# Reading a Mixed Surface: A Binder for a PhnB-like Domain

How can a small helical protein hold a surface that offers greasy side chains, charges of both signs and an open strand edge, all in one patch? Grease wants company, charges want opposite partners, and strand backbone wants hydrogen bonds. The target is a PhnB-like domain-containing protein from Eubacteriales, and the binder is a 66-residue miniprotein.

Target sequence: MSVSVIPYLSFEGNCEEAVRLYAEIFGGKTLYLSRWSELSAKYPAQVGKIMHVEFLVGNTRMGAGDSFDRKGTHANIKLMVHMDDPQKAADTCGLLSQGGCEISPLQPHPAPDDGGMGALIEDRFGYRWIITCPNPDKR

Starting design: MKNLTEEEEIKLAEIFQELFIMYMFRKSEKNYSYESGEPKEVDPDDFFKNMYKIYEKMDIKEVLKR

Modelled complex:
Amino acid sequence: MSVSVIPYLSFEGNCEEAVRLYAEIFGGKTLYLSRWSELSAKYPAQVGKIMHVEFLVGNTRMGAGDSFDRKGTHANIKLMVHMDDPQKAADTCGLLSQGGCEISPLQPHPAPDDGGMGALIEDRFGYRWIITCPNPDKR
Amino acid sequence: MKNLTEEEEIKLAEIFQELFIMYMFRKSEKNYSYESGEPKEVDPDDFFKNMYKIYEKMDIKEVLKR
Repeated sequence: MSVSVIPYLSFEGNCEEAVRLYAEIFGGKTLYLSRWSELSAKYPAQVGKIMHVEFLVGNTRMGAGDSFDRKGTHANIKLMVHMDDPQKAADTCGLLSQGGCEISPLQPHPAPDDGGMGALIEDRFGYRWIITCPNPDKR
Repeated sequence: MKNLTEEEEIKLAEIFQELFIMYMFRKSEKNYSYESGEPKEVDPDDFFKNMYKIYEKMDIKEVLKR
């Protein structure tokens, strides 16, 4: 038996920008793309926004789309990404935090778990990311 | 759809978006190809036309209360 979970991220018109950023930062591909059309959209400003996109963050399949109802914060769920290269993890934290916030900077875990490092970043879209990597000072 | 307020039309379109999302994930789960650097574009219009046809036969205002 297999069970899978697919994160699905909602945006309010900037989904395409966000997914492009995530693909640049984490690698991966955009797989399927559908846009709001004149038929499906209620307002002209919605036309061309993302109705549905399927994409990869690394090897993890995700979905996203633009919704035009009023949505709350995304703080209750976090997306965790482990990166084998500590320098890439640090660069990722910097890029994700642009327009957002480093809630917790990339730093070693407390001993005895200090073979790893972690950060908590809120990006400019309101999504929170846990970035982990090996601690380069603990081989 | 006639007789719907602006807010009700937006809510209905978002229900159709959610149904389209479910349809797409079922379809794409059976298709594992990740070959091109460009996404496969899928036009949602036939799906939306079908949903409007189905929902036209329903009491839309009752559906939107839920």

On the target, Y8, Y32, W36, M51 and H52 offer surface for packing. K42 and R61 are positive, while E54, D66 and D69 are negative. The binder's helix 1 supplies most of the contacts, its loop at 39–42 pairs with the target strand around L31 and L33, and its helix 3 reaches W36 and L39. All structures and outcomes below are computed, and no experiment has tested them.

Each step applies one or more swaps to the current lead, which at first is the starting design.

## 1. Positions 13, 14, 28 and 29

The swaps are A13→T + E14→L + S28→L + E29→R, all on the binder's helix 1. A13 packs against the target's W36. E14 hydrogen-bonds to the target's S67 and to the backbone of F68 and D69, despite the like charge of D69. S28 packs on Y32 and hydrogen-bonds to E54 and R61, while E29 only grazes R61. What do the four do together?

Predicted affinity falls, and the starting design remains the current lead. The new side chains have no reliable modelled position. A likely reason is that leucine cannot replace the hydrogen bonds of E14 and S28, though the swaps are not separated.

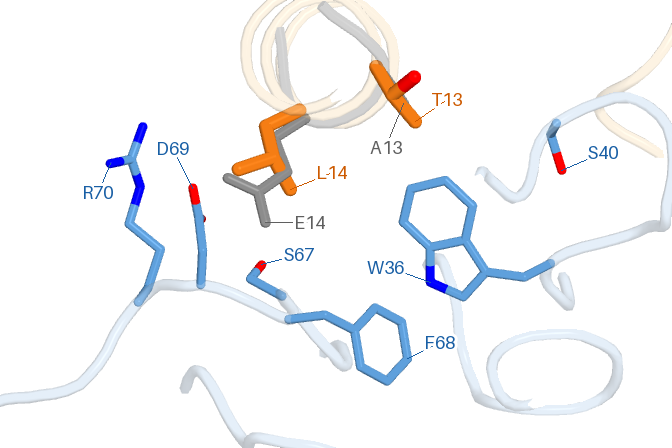
Close-up of E14→L and A13→T near the target's W36, S67, F68 and D69, with the old side chains gray, the new ones orange and the target's residues blue. Each close-up shows one of several predicted models, with close polar atoms joined by dashes; a bond that most other predictions lack is treated as absent in the text.

## 2. Positions 17, 35, 39 and 49

Next come Q17→K + E35→R + P39→G + K49→E. The binder's Q17 packs on the target's W36 and hydrogen-bonds to the backbone of M51 and D66. E35 lightly touches K29, P39 packs on T30 and L33, and K49 packs on L39. Does this set help or hurt?

It is predicted to weaken binding, so the current lead stands. The model gives no dependable view of the new contacts. Losing glutamine's paired hydrogen bonds may contribute, but any of the four could be responsible.

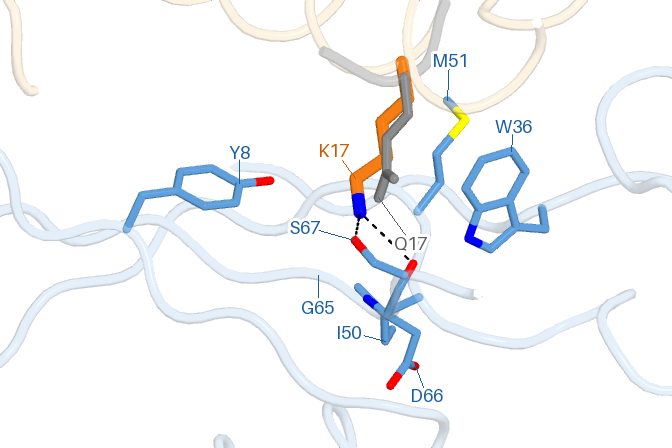
Close-up of Q17→K near the target's W36, M51 and D66.

## 3. Positions 21, 40 and 44

Consider I21→L + K40→M + P44→Y. The binder's I21 packs on the target's Y8 and H52, and P44 packs on M51. K40 packs on Y32, while its backbone pairs with that of L31 and L33. How does the trio fare?

There is a large predicted loss, and the current lead is unchanged. Where the new side chains settle is unclear. Tyrosine is far bulkier than proline and may crowd the surface near M51, but the other two swaps remain possible causes.

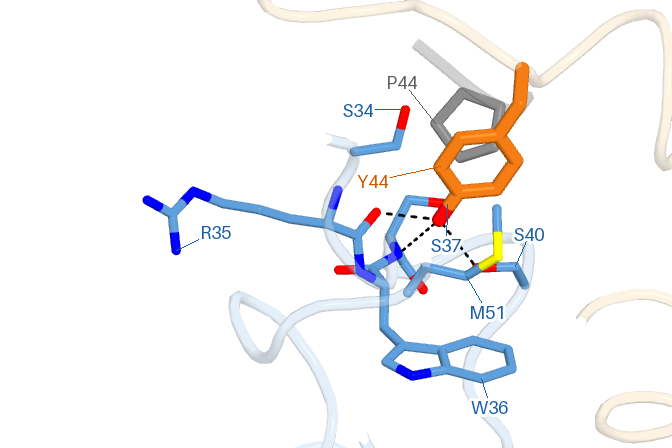
Close-up of P44→Y near the target's S34, W36 and M51.

## 4. Positions 38 and 48

Two swaps this time: E38→N in a loop and F48→M on helix 3. The binder's E38 makes only slight contact with the target's T30, whereas F48 packs on W36, S40 and M51. Can methionine stand in for phenylalanine here?

Not in this pairing: predicted affinity falls, and the current lead is kept. No trustworthy contacts emerge for either new residue. Methionine is greasy but lacks an aromatic ring to set against W36, which may explain the drop if F48→M is the cause.

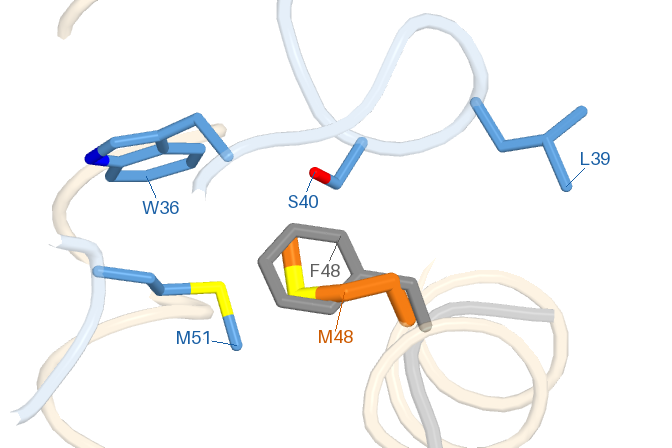
Close-up of F48→M near the target's W36, L39, S40 and M51.

## 5. Positions 7, 10, 21 and 29

Helix 1 takes E7→L + I10→W + I21→P + E29→A. The binder's I10 packs on the target's K42 and Y43, and I21 on Y8 and H52. E29 just reaches R61, and E7 has no steady target contact. What should follow?

The set is predicted to weaken binding, leaving the current lead in place. The new contacts cannot be read with confidence. Proline commonly disrupts a helix, so I21→P is a plausible culprit, though not an isolated one.

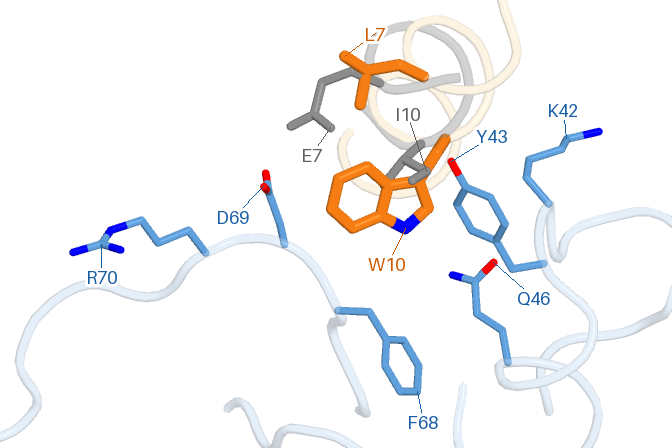
Close-up of I10→W and E7→L near the target's K42, Y43, F68 and D69.

## 6. Positions 20 and 41

Here the pair is F20→W + E41→K. The binder's F20 packs on the target's S34, M51 and H52, while E41 barely meets L33. Does a larger aromatic ring, joined by a reversed charge, improve matters?

A predicted loss follows, and the current lead carries on. The modelled contacts do not explain it, because neither new side chain is placed reliably. Either the added bulk or the changed charge could matter.

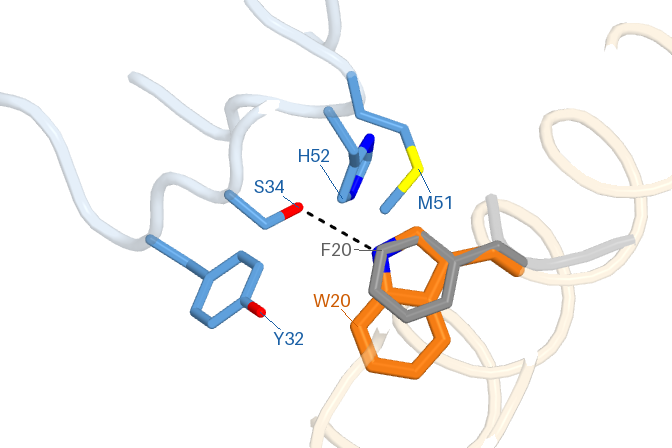
Close-up of F20→W near the target's Y32, S34, M51 and H52.

## 7. Positions 9, 20, 25 and 42

Now try E9→I + F20→Q + F25→W + V42→T. The binder's E9 forms a salt bridge with the target's K42. F20 packs on S34, M51 and H52, and F25 on I6, Y8, H52 and E54. V42 uses its backbone to hydrogen-bond with L33 and S34. What is the combined effect?

Predicted affinity falls, and the current lead stays. The replacements have no settled modelled contacts. Isoleucine carries no charge to pair with K42, one likely cost among four entangled swaps.

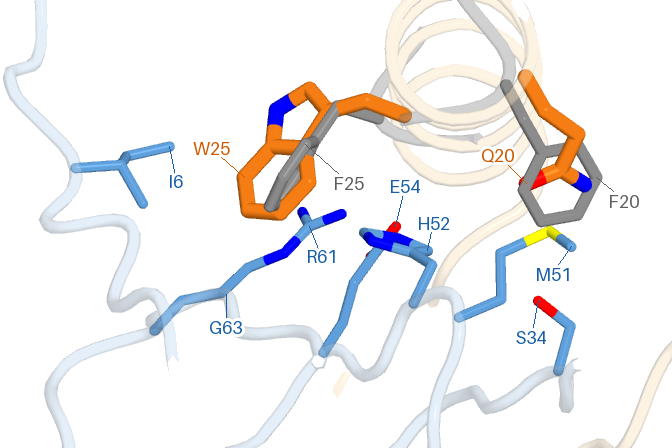
Close-up of F25→W and F20→Q near the target's I6, S34, M51, H52 and E54.

## 8. Positions 6, 7, 40 and 48

The swaps are E6→D + E7→S + K40→Y + F48→R. The binder's E6 packs on and hydrogen-bonds to the target's Y43, and E7 has no steady partner. K40 packs on Y32 and pairs by backbone with L31 and L33. F48 packs on W36, S40 and M51. Is this a better mix?

It is predicted to weaken binding, so nothing is carried forward. The new arrangement is too uncertain to interpret contact by contact. Arginine puts a charge where an aromatic ring had packed, which may be part of the problem.

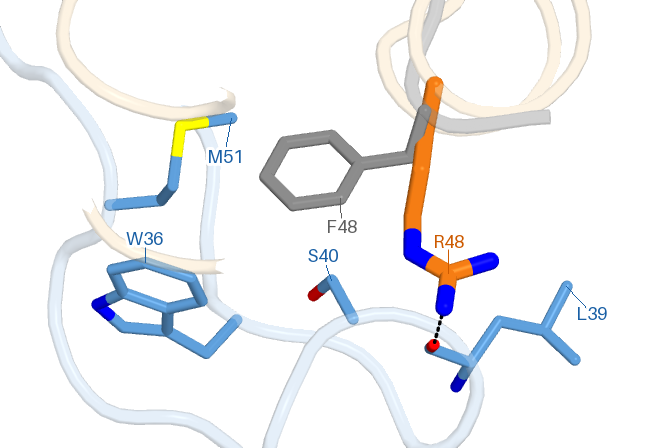
Close-up of F48→R near the target's W36, L39, S40 and M51.

## 9. Positions 20, 33 and 40

Take F20→W + S33→K + K40→V. The binder's F20 packs on the target's S34, M51 and H52. S33 has no steady target contact, and K40 packs on Y32 while its backbone pairs with L31 and L33. Does this combination change the ranking?

Yes, predicted affinity rises, and all three swaps enter the current lead. W20 packs on S34 and M51 and hydrogen-bonds to S34, though it no longer packs on H52. V40 keeps its predecessor's contacts, and K33 still has none. Elsewhere P44 gains packing on S34, while E14 loses its hydrogen bond to the backbone of F68. Tryptophan can both pack and hydrogen-bond, a likely advantage, but its partners may share the credit.

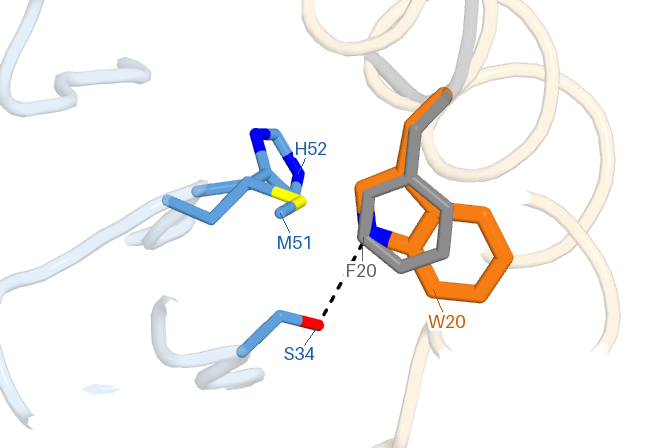
Close-up of F20→W near the target's S34, M51 and H52.

## 10. Positions 14 and 32

The pair is E14→D + Y32→F. In the current lead, the binder's E14 hydrogen-bonds to the target's S67 and packs on D69 despite their like charges. The binder's own Y32 has no steady target contact. Does a shorter acid matter?

Predicted affinity is about the same, and the current lead is retained without these swaps. D14 keeps only the unfavorable closeness to D69, while the binder's F32 brushes the target's Y32. The binder's E41 also gains a salt bridge with the target's R35, which may offset what the shorter acid loses.

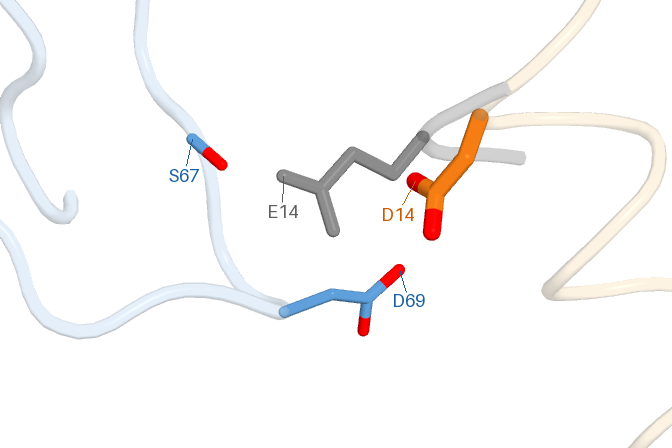
Close-up of E14→D near the target's S67 and D69.

## 11. Positions 6 and 41

Two acids are trimmed: E6→A + E41→A. In the current lead, the binder's E6 barely meets the target's Y43, and E41 packs on L33. How much can such modest contacts be worth?

The predicted loss is large, and the current lead remains. No clear contacts replace the old ones. Both swaps discard negative charge near a target surface that includes K42 and R35, a possible reason, although the contacts alone look too small for such a fall.

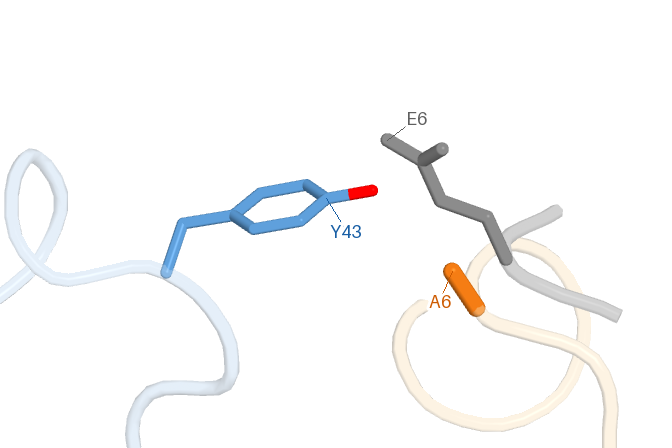
Close-up of E6→A near the target's Y43.

## 12. Positions 14, 25, 28 and 39

Four swaps arrive together: E14→D + F25→Y + S28→I + P39→F. The binder's E14 hydrogen-bonds to the target's S67, and F25 packs on I6, Y8, H52 and E54. S28 packs on Y32 and hydrogen-bonds to E54 and R61, and P39 packs on T30. What happens?

Predicted affinity falls sharply, and the current lead holds. The new side chains cannot be placed with confidence. Isoleucine cannot make serine's side-chain hydrogen bonds, one likely contributor that this mixture does not isolate.

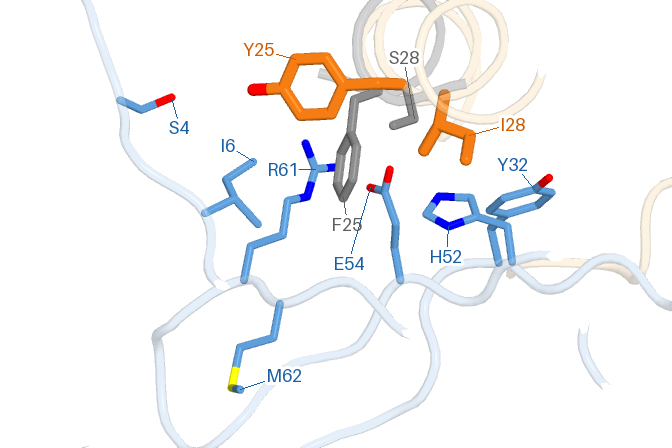
Close-up of F25→Y and S28→I near the target's I6, Y32, H52, E54 and R61.

## 13. Positions 6, 29 and 41

This step combines E6→R + E29→D + E41→Q. The binder's E6 and E29 make only faint contact with the target's Y43 and R61, respectively, and E41 packs on L33. Is the charge at these sites negotiable?

The set is predicted to weaken binding greatly, so the current lead is untouched. Its new contacts are unresolved. Arginine at position 6 brings positive charge toward the region of K42, a plausible source of repulsion, but E41→Q also removes a charge.

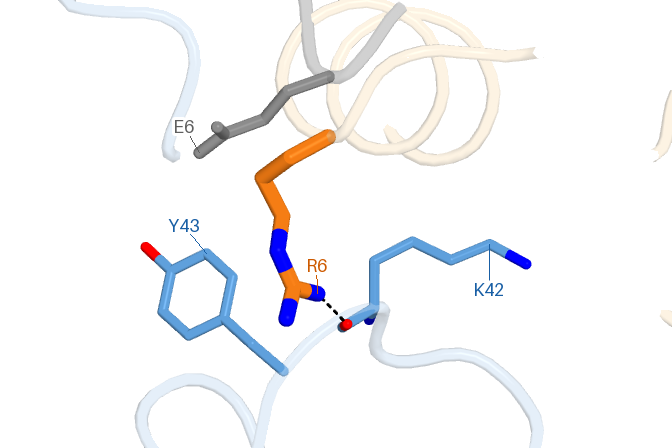
Close-up of E6→R near the target's K42 and Y43.

## 14. Positions 21, 24, 49 and 52

Now I21→Q + M24→I + K49→M + Y52→D. The binder's I21 packs on the target's Y8 and H52, and M24 on Y32 and H52. K49 packs on L39, and Y52 hydrogen-bonds to K42. Can the interface absorb all four?

The prediction is a large loss, and the current lead survives. No firm replacement contacts are seen. Glutamine is a polar substitute for a greasy residue packed against Y8 and H52, which may hurt, though the four effects are mixed.

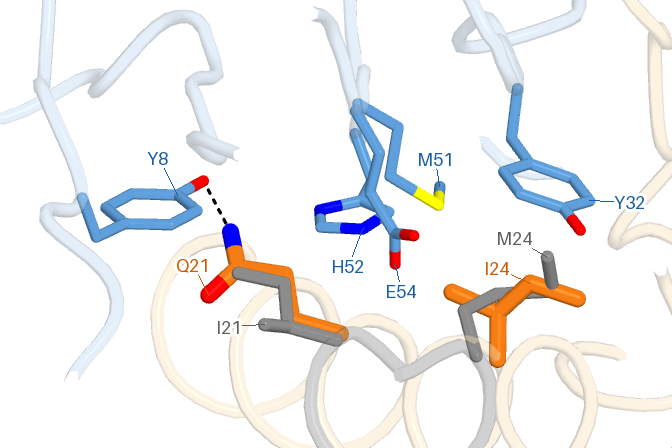
Close-up of M24→I and I21→Q near the target's Y8, Y32, M51, H52 and E54.

## 15. Positions 6, 25, 39 and 55

The swaps are E6→D + F25→R + P39→G + Y55→F. The binder's E6 lightly touches the target's Y43, and F25 packs on I6, Y8, H52 and E54. P39 packs on T30, while Y55 has no steady target contact. What does exchanging an aromatic for a charge do?

This set is predicted to strengthen binding and becomes the current lead. D6 forms a salt bridge with K42, and R25 forms one with E54 despite sitting near R61's like charge. G39 pairs by backbone with T30 and L31, and F55 stays clear of the target. The binder's Y34 now packs on Y32, and E41 gains a salt bridge with R35. In exchange, A13 loses packing on K42, and S28 loses its hydrogen bonds to E54 and R61. The new opposite-charge pairs are a likely reason, with credit still shared.

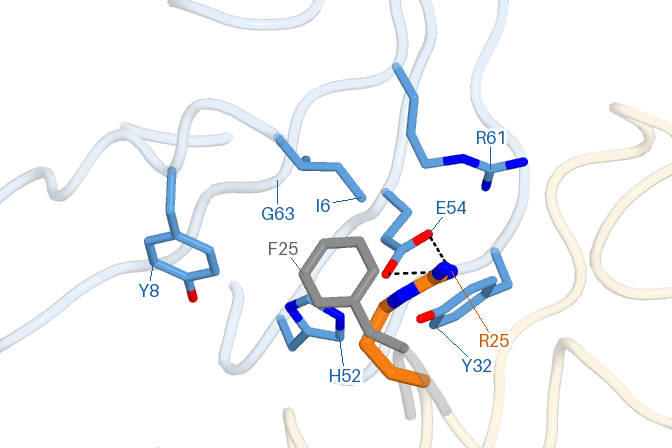
Close-up of F25→R near the target's I6, Y8, H52, E54 and R61.

## 16. Positions 21 and 35

Next, I21→V + E35→R. The binder's I21 packs on the target's Y8 and H52, and the binder's E35 forms a salt bridge with R61. Which way does the pair tip the balance?

A predicted gain makes this the current lead. V21 keeps both packing partners. The binder's R35, however, trades the salt bridge for a like charge near R61, so the contacts do not explain the improvement.

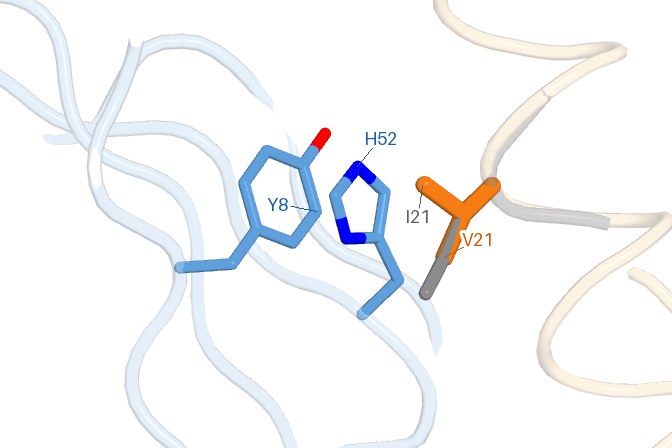
Close-up of I21→V near the target's Y8 and H52.

## 17. Positions 22, 27 and 29

The swaps are M22→A + K27→V + E29→Q, all on the binder's helix 1. None of the three original residues has a steady target contact in the current lead. Should they matter at all?

They do in the prediction: affinity falls sharply, and the current lead stays. The modelled interface becomes unreliable, and direct contacts offer no explanation. An effect on the binder's own fold is possible.

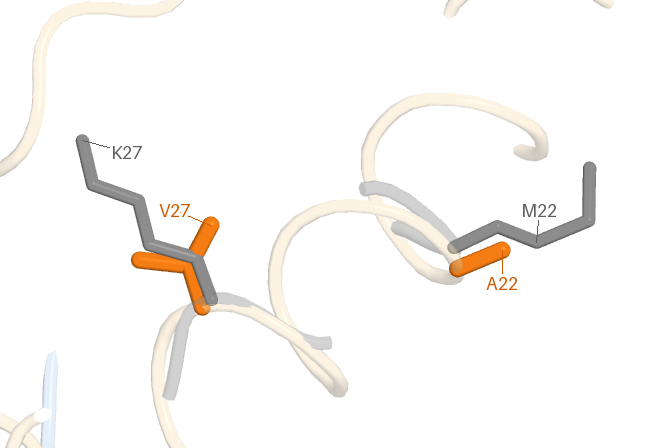
Close-up of M22→A and K27→V, with no target residue close enough to be drawn.

## 18. Positions 22 and 65

Here M22→A is joined by K65→A on helix 4. Neither original residue steadily touches the target. Is the pair neutral?

No, it is predicted to weaken binding, and the current lead is kept. Both alanines also lack target contacts, so the interface does not explain the loss. Alanine is much smaller than methionine and may support the binder's own structure less well, but K65→A is not ruled out.

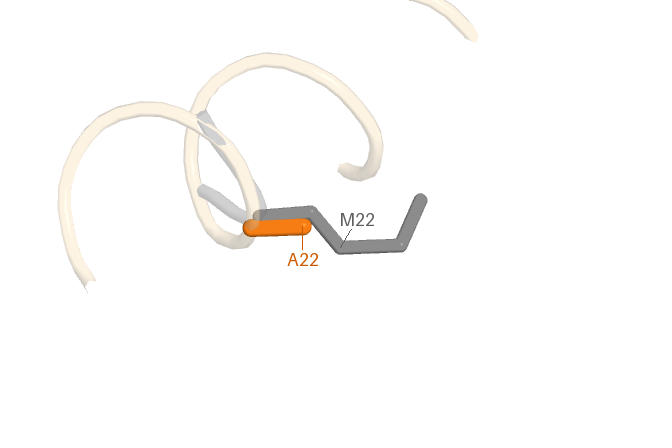
Close-up of M22→A, with no target residue close enough to be drawn.

## 19. Positions 10, 16, 21 and 36

The set is I10→V + F16→I + V21→I + S36→E. The binder's I10 packs on the target's K42 and D69, and V21 on Y8 and H52. F16 and S36 have no steady target contacts. What does this reshuffling do?

Predicted affinity rises, and the set becomes the current lead. V10 keeps K42 but not D69, I21 holds Y8 and H52, and I16 remains without a target contact. E36 lightly touches K29 and L31. Elsewhere E14 packs on S67 and regains its hydrogen bond to the backbone of F68, while the backbone of the binder's R35 bonds to R61. V40 loses its pairing with L31, and E41 its packing on L33. E36's negative charge near K29 may help, but no single swap earns the credit.

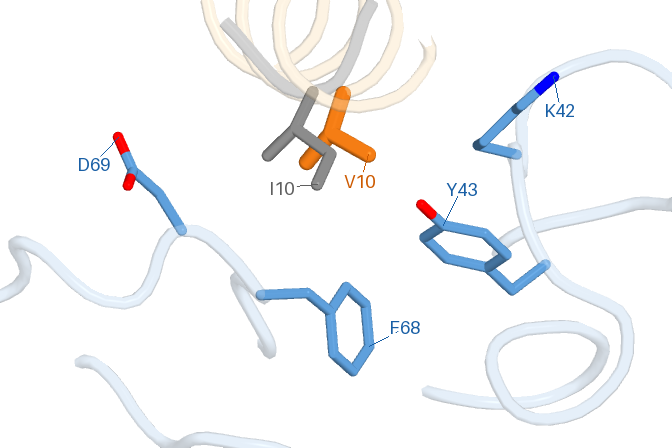
Close-up of I10→V near the target's K42, Y43, F68 and D69.

This last design is the overall best, with a predicted affinity far above that of the starting design.

Final design: MKNLTDEEEVKLAEIIQELWIMYMRRKSEKNYKYREGEGVEVDPDDFFKNMYKIFEKMDIKEVLKR

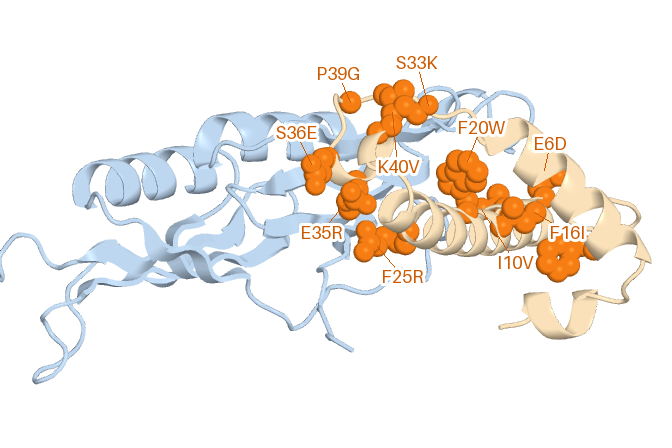
The whole final complex, with the target pale blue, the binder pale orange and the side chains that differ from the start shown as orange spheres.

## What this target wants from a binder

The predictions favor a binder whose helix 1 changes character along its length. Near the target's K42, positions 6 and 9 suit acids; sets that neutralize or reverse them fare worse. Position 14 also favors an acid that can reach the backbone of F68 and D69, while Q17 serves the backbone of M51 and D66. Position 20 suits an aromatic, with tryptophan in the best design, although its success depends on its companions. Position 21 accepts isoleucine or valine against Y8 and H52, whereas sets with leucine, proline or glutamine lose. At 25, arginine facing E54 appears in a winning set; tryptophan and tyrosine appear only in losing ones.

The loop needs backbone pairing with the strand from T30 to S34. Glycine at 39 and valine at 40 are in the best design, though glycine also appears in a losing set. Glutamate at 41 can pair with R35, and every set replacing it loses. On helix 3, phenylalanine at 48 suits W36 and M51, while P44, D45 and K49 add contacts to S34, S37 and L39.

The predictions advise against greasy replacements at 14 and 28, loss of the aromatic ring at 48, and casual trimming of M22, even though it does not touch the target. Most swaps were tried in groups, so these are leads to test one at a time, not settled rules.